# Fitting a nanobody to an exposed isoleucine

An isoleucine stood out from a helix of the target, UDP-4-amino-4,6-dideoxy-N-acetyl-beta-L-altrosamine N-acetyltransferase from Methanohalophilus, offering a nonpolar surface among charged neighbours. A nanobody (VHH) was modelled against this site and then altered. All structures and effects described here came from computation, and none was measured in the laboratory.

Target sequence: MEILGILKSNIKLDDFELINYLNLSTTEKEMVRTWRNLEDVRKWMYNDHIISKEEHSTFLDKLHIDCSNFYWLVRHIENGYLGVLSINKVDLKNKHAYFGTYANPESKILGKGYLLDKLAIKLAFNEINLHSLKLEVIEKNKGVIFLHKKVGFEIEGKLKEYVLKKGQWENVVVMGILNRK

Starting nanobody: QVQLQESGGGLVQPGGSLRLSCAASGFTLPIDSFGWFRQAPGKEREFVAASFPIYDATNYADSVKGRFTISTDNAKNTVYLQMNSLNSGDTAVYYCAAITIDFLGPGPQKQLDYWGQGTQVTVSS

Backbone model:
């Protein structure tokens, strides 16, 4: 199986189904857009603009030809939707990528962020055999940094005053994990 | 200077065939993917077909699977869309798109997309 084929497909991992954004139902498309537009999600994104239906439709349409960025809606087989997982800036020569997640704010599953991180690692290391996985997080998000450390990510650097949010320059922490197999 | 130029559109009868071409010029980096999209009057633009040359992979919208074939000619730096068994639902302006990964600048790599101006395909009895 070629890696691009995996990255554009639905994936089963443990008790979760990762539904590729190329395969979302109409209801699921609107659901993930709604989650992305919630204040508790937007405030940690680099761009906290409210995403219109038209902008979201254009984004989804372009994913069909995207060769670097891939997105999944994560669903537990019994407990419903967990959140969103992305793998970004995929470089297959150097075997690295970045990832991002955000949890379904309505889910009552405990440890949503931890589970999403573990699934991202399994996808990156077991399914597409990357050497390393990186993430960027706004420095003020101390809880998420602690969560990533608990999963096994290490701080690798700080991008000073990297993003402008609500008139304030924010630092960004870069974290990484290696595939030590 | 970077250009995508579509050609091959026109009027065709139901059940007929057309071959669209998209010539790419001015690119200094390999093209990582090609795509065909289409837009009918009053409709949103929709995906038709994609080609990923490095992976020798293709993908198609369900509505065109088995009827349309995307292909490339590296010597001519051209992507094609062979359209067979055309019906009225295929009437649209067809757009070529290309993706490159720009690694020449001093900053991090970034994905760039390019679009042609479109070519009209009309299927009428």
């Amino acid at each position: 199986m070629e890696i691009l084929g995996i990255l554009k497909s639905n994936i089963k991992l443990d008790d979760f189904e990762l539904i590729n954004y190329l395969n979302l139902s109409t209801t699921e498309k609107e659901m993930v857009r709604t989650w992305r537009n919630l204040e508790d999600v937007r405030k940690w994104m680099y761009n906290d603009h409210i995403i219109s239906k038209e902008e979201h439709s254009t984004f989804l349409d372009k994913l069909h030809i995207d060769c670097s960025n891939f997105y999944w809606l994560v669903r537990h087989i019994e407990n419903g939707y967990l959140g969103v997982l992305s793998i970004n800036k995929v470089d297959l020569k150097n075997k690295h990528a970045y990832f991002g997640t955000y949890a379904n704010p309505e889910s009552k599953i405990l440890g949503k962020g931890y589970l999403l991180d573990k699934l991202a690692i399994k996808l990156a290391f077991n399914e597409i055999n990357l050497h390393s996985l990186k993430l960027e997080v706004i420095e003020k998000n101390k809880g998420v940094i602690f969560l990533h450390k608990k999963v096994g990510f290490e701080i690798e650097g700080k991008l000073k005053e990297y993003v402008l949010k609500k008139g304030q320059w924010e630092n960004v922490v870069v974290m990484g994990i290696l595939n030590r197999k | 200077q970077v250009q995508l130029q579509e050609s091959g559109g026109g009027l065709v009868q139901p059940g007929g065939s057309l071959r669209l071409s998209c010539a790419a010029s001015g690119f200094t980096l390999p093209i990582d993917s090609f795509g065909w999209f289409r837009q009918a009057p009053g409709k949103e633009r929709e995906f038709v077909a994609a080609s990923f040359p490095i992976y020798d992979a293709t993908n198609y919208a369900d509505s065109v699977k088995g009827r349309f074939t995307i292909s490339t000619d590296n010597a001519k730096n051209t992507v094609y869309l062979q359209m067979n068994s055309l019906n009225s639902g295929d009437t649209a302006v067809y757009y070529c798109a290309a993706i490159t990964i720009d690694f020449l600048g001093p900053g991090p790599q970034k994905q760039l997309d390019y679009w042609g101006q479109g070519t009209q395909v009309t299927v009428s009895s």

Residues are numbered sequentially along each chain, without an antibody numbering scheme. The isoleucine was the target's I65, contacted at the start by the binder's F37, F52 and I99. Each variant was built on the best design so far and compared with it.

## CDR3 and the helix carrying K62

The first variant combined F34→K in CDR1 with I99→V, Q111→R and D113→W in CDR3, and was predicted to weaken binding. Originally, F34 grazed the target's I65, I99 rested against it, Q111 hydrogen-bonded to target D66 and S68, and D113 formed a salt bridge with target K62. The variant could not be placed reliably, so no single change could be blamed. The starting design was retained.

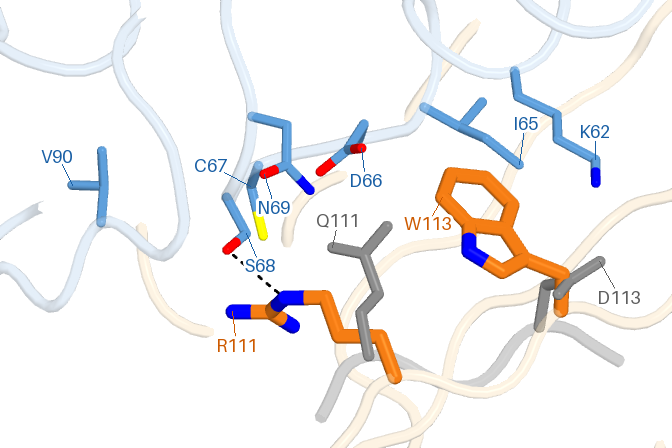
Q111→R and D113→W near target K62, I65, D66 and S68, with old side chains in gray, new ones in orange and target residues in blue. In every panel, a dashed line is a polar contact in that particular model; the text counts only contacts that most of the models share.

D113→F alone was predicted to boost binding. The salt bridge gave way to a ring lying against the target's T58, K62 and I65. Elsewhere, binder A50 gained contact with I65, while binder E44 and Q111 lost hydrogen bonds to target S57 and S68. Lysine has a long hydrocarbon stem, and covering it and its neighbours was probably worth more than pairing with its charged tip. This became the best design so far.

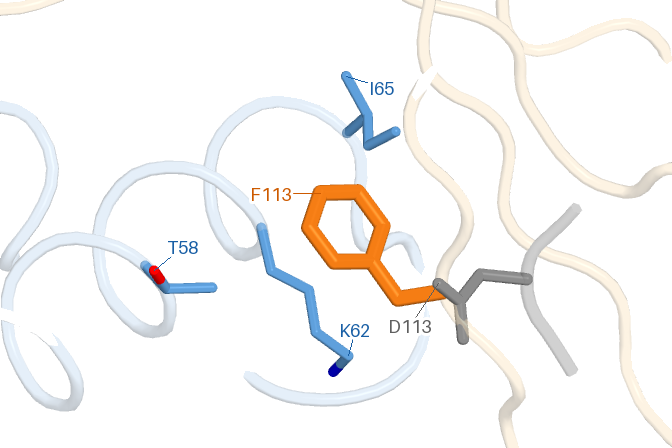
D113→F beside target T58, K62 and I65.

With F113→A, predicted affinity fell. The methyl group still touched the target's K62 but could not reach T58 or I65, and binder W115 lost contact with target D61.

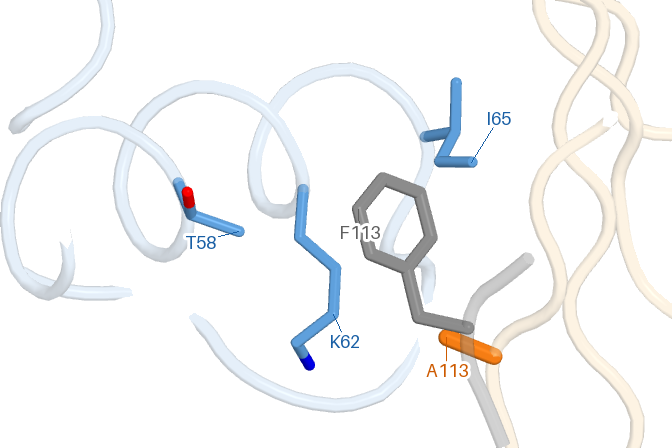
F113→A with target T58, K62 and I65.

F113→L was also expected to reduce affinity. Leucine, although larger than alanine, likewise reached only K62 on the target. Hydrophobicity alone seemed insufficient without the ring's length and broad face.

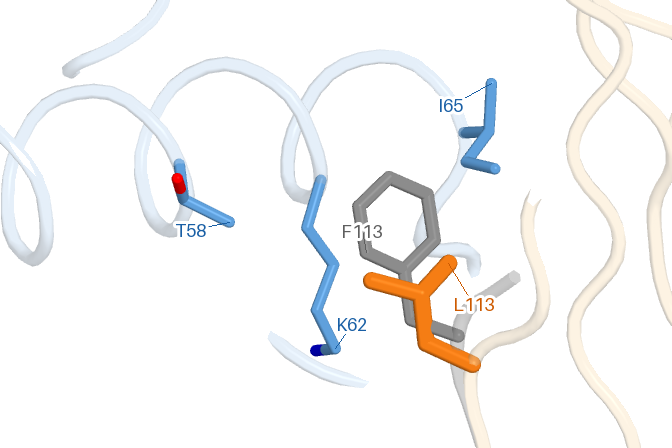
F113→L near target T58, K62 and I65.

F113→G was predicted to diminish binding sharply. Without a side chain, the position made no lasting contact with the target, consistent with a need to cover this patch. F113 stayed.

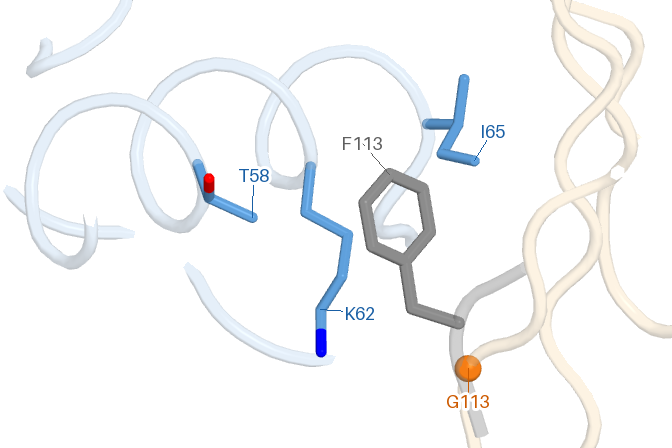
F113→G opposite target T58, K62 and I65.

## The surface around I65 and C67

Predicted affinity dropped with F52→T in CDR2. The phenylalanine had spanned the target's L4, K8, I65 and C67, whereas threonine touched only C67, and binder Q111 lost a hydrogen bond to target N69. The short side chain apparently left too much surface uncovered, and F52 was retained.

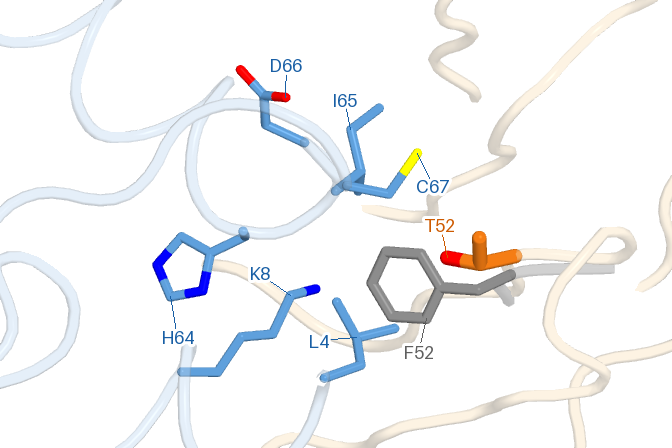
F52→T among target L4, K8, I65 and C67.

I99→W in CDR3 was predicted to weaken binding. Isoleucine had fitted against the target's K62, I65 and D66, while tryptophan gave up K62 and extended to C67 and S68. Binder F37 and A50 both lost contact with I65, and Q111 lost its hydrogen bond to K62. The bulky ring may have gained its reach by displacing its neighbours, and it was not kept.

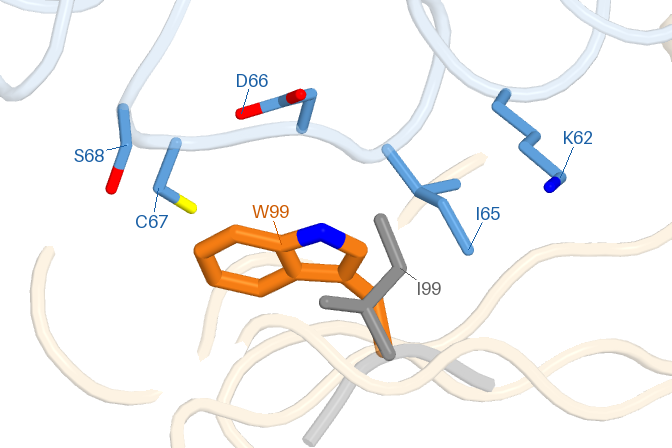
I99→W alongside target K62, I65, D66, C67 and S68.

A50→H in CDR2 was expected to reduce affinity greatly. Histidine touched the target's I65 as alanine had, but binder F52 lost K8 and I65, and binder Y55 lost C67. There was probably too little room for a polar ring here, so alanine remained.

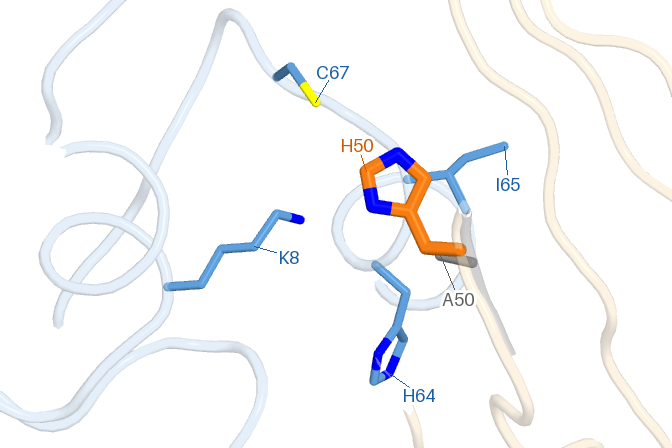
A50→H near target H64, I65 and C67.

Y55→F, also in CDR2, left predicted affinity essentially unchanged. The ring kept the target's C67 and L92 and exchanged M1 for L4. The hydroxyl seemed to contribute little, and with nothing gained, tyrosine stayed.

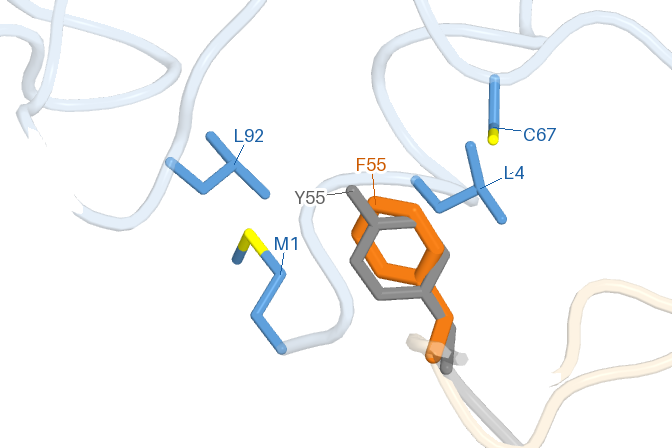
Y55→F with target M1, L4, C67 and L92.

F52→Y was predicted to strengthen binding. Tyrosine preserved the contacts with the target's L4, K8, I65 and C67 and added a hydrogen bond to the backbone of H64. A hydroxyl tends to help when it finds a partner without disturbing the ring's fit, as it appeared to here. The change joined F113 in the best design so far.

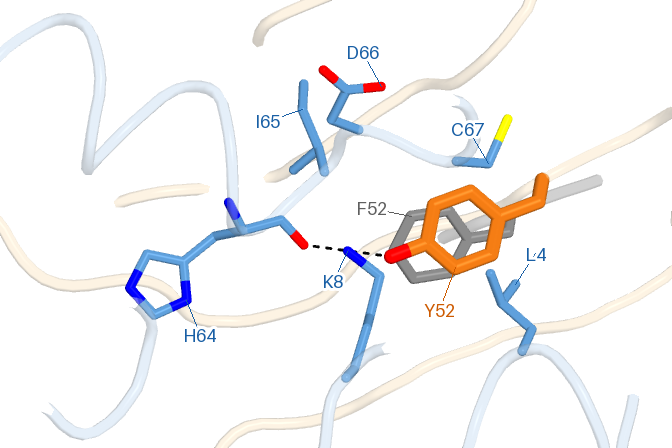
F52→Y beside target L4, K8, H64, I65 and C67.

## The rim near S68, K89 and Y162

D32→E in CDR1, Y55→L in CDR2, and L104→R and P108→E in CDR3 came together, and predicted affinity rose. D32 had only brushed the target's C67. The longer E32 settled against it and hydrogen-bonded to S68, though close to the like charge of D66. E108 replaced proline's nonpolar contact with target Y162 with a hydrogen bond.

There were losses too. L55 kept C67 but gave up target M1 and L92, including a hydrogen bond that Y55 had by then formed with the L92 backbone, and binder Y52 lost K8. Neither residue at position 104 engaged the target consistently. The gain could not be assigned to any one change, and all four were carried forward.

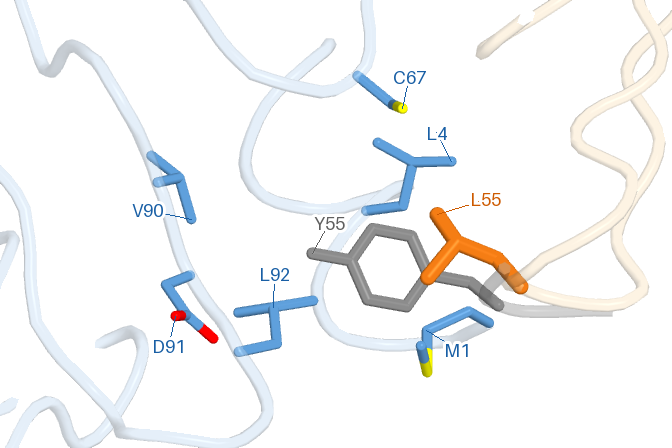
Y55→L near target M1, L4, C67 and L92.

P106→R in CDR3 made little difference to predicted binding. Neither side chain held on to the target, and although binder G107 lost its backbone hydrogen bond to target K89, no clear cost appeared. Proline was retained.

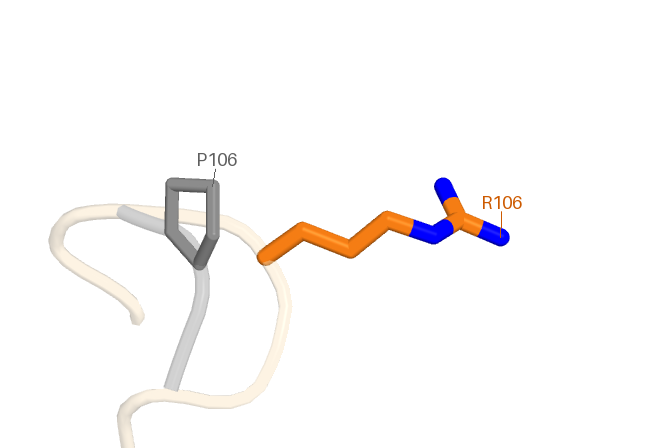
P106→R, with no target residue near enough to be drawn.

After E108→S, predicted affinity held about level. Serine lost the hydrogen bond to the target's Y162 and found no other stable partner. That bond therefore seemed dispensable, perhaps because water competes well at an interface's edge. E108 stayed.

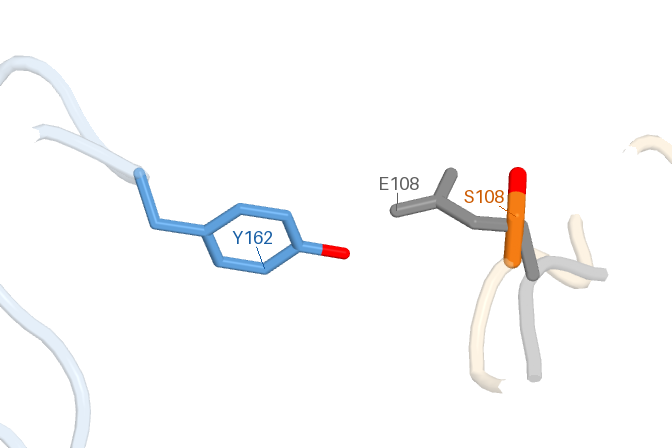
E108→S and target Y162.

G107→A was likewise expected to leave affinity much the same. The hydrogen bond to the target's K89 survived, plausibly because it used the binder's backbone, while binder Q111 lost some contact with K62. The change was not adopted.

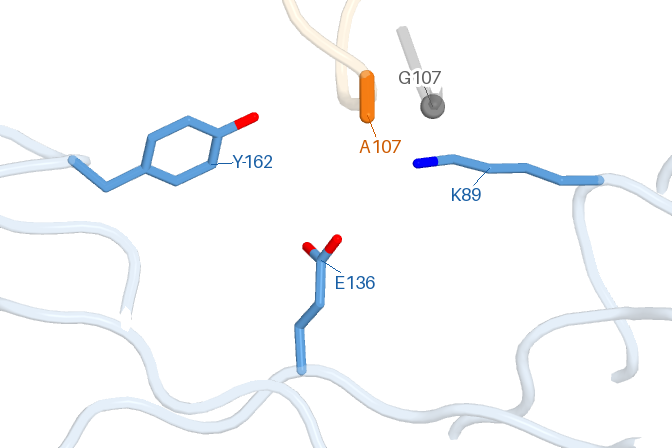
G107→A near target K89, E136 and Y162, with the old binder laid onto the new pose.

## Between I65 and D66

With I99→R, predicted affinity fell steeply. Arginine kept contact with the target's I65 and D66 and formed a salt bridge with D66, but let go of K62. Binder F47 and A50 lost I65 and E32 lost its bond to S68, although Y52 regained K8. As with tryptophan, a larger side chain seemed to disturb the fit around I65, and the charge pair did not compensate. Isoleucine remained.

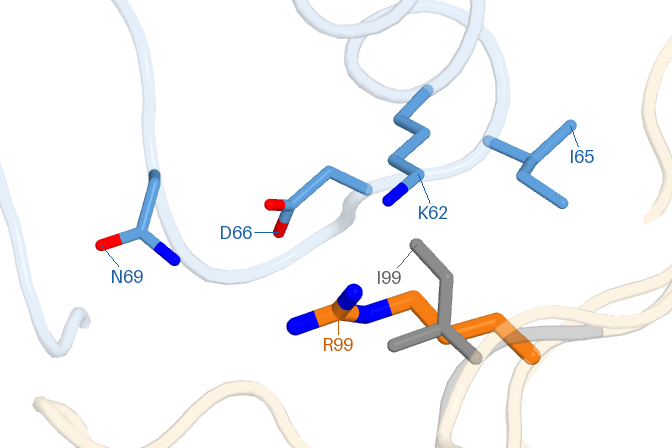
I99→R with target K62, I65, D66 and N69.

A variant combining A50→N, L55→D, I99→M and G107→Y was predicted to weaken binding severely. Beforehand, A50 and I99 had both touched the target's I65, L55 had met C67, and G107 had bonded to K89. The model gave no dependable arrangement afterwards. Putting polar groups at the nonpolar contacts of positions 50 and 55 may have hurt, but the changes could not be separated, and none was kept.

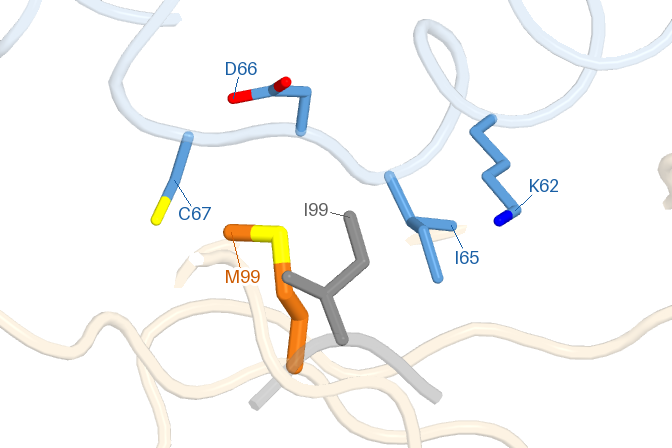
I99→M near target K62, I65, D66 and C67.

## The interface as a whole

The best design overall carried D32→E, F52→Y, Y55→L, L104→R, P108→E and D113→F. It was predicted to bind far more strongly than the starting nanobody, and its interface was modelled with confidence.

Final nanobody: QVQLQESGGGLVQPGGSLRLSCAASGFTLPIESFGWFRQAPGKEREFVAASYPILDATNYADSVKGRFTISTDNAKNTVYLQMNSLNSGDTAVYYCAAITIDFRGPGEQKQLFYWGQGTQVTVSS

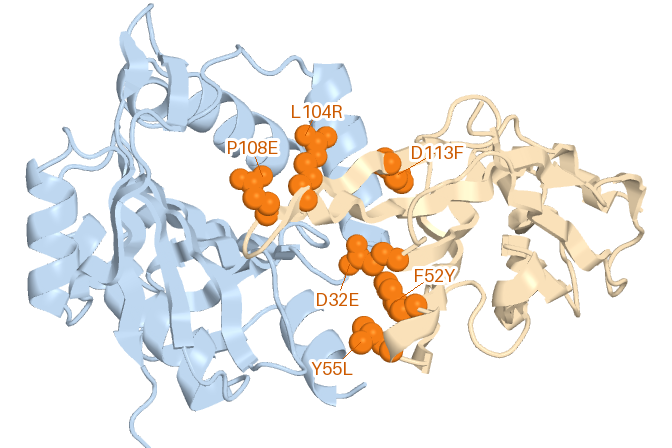
The whole final complex, with the target in pale blue, the binder in pale orange and side chains that differ from the start as orange spheres.

The predictions favored a close, largely nonpolar enclosure of the target's I65, built from binder F37, F47, A50, Y52, I99 and F113. Position 113 did best with phenylalanine across target T58, D61, K62 and I65. Position 52 favored an aromatic ring, especially tyrosine with its bond to the H64 backbone. Small alanine suited position 50, and compact, branched isoleucine suited position 99.

Around this core, binder S33 hydrogen-bonded to the I65 backbone, R45 paired with D61, and Q111 bonded to K62, D66 and N69, though none was changed on its own. Position 55 appeared to accept different hydrophobic side chains against C67, and single changes at 106 to 108 mattered little. The predictions argued against shrinking the rings at 52 and 113, crowding positions 50 and 99, or seeking a salt bridge at the expense of the fit around I65.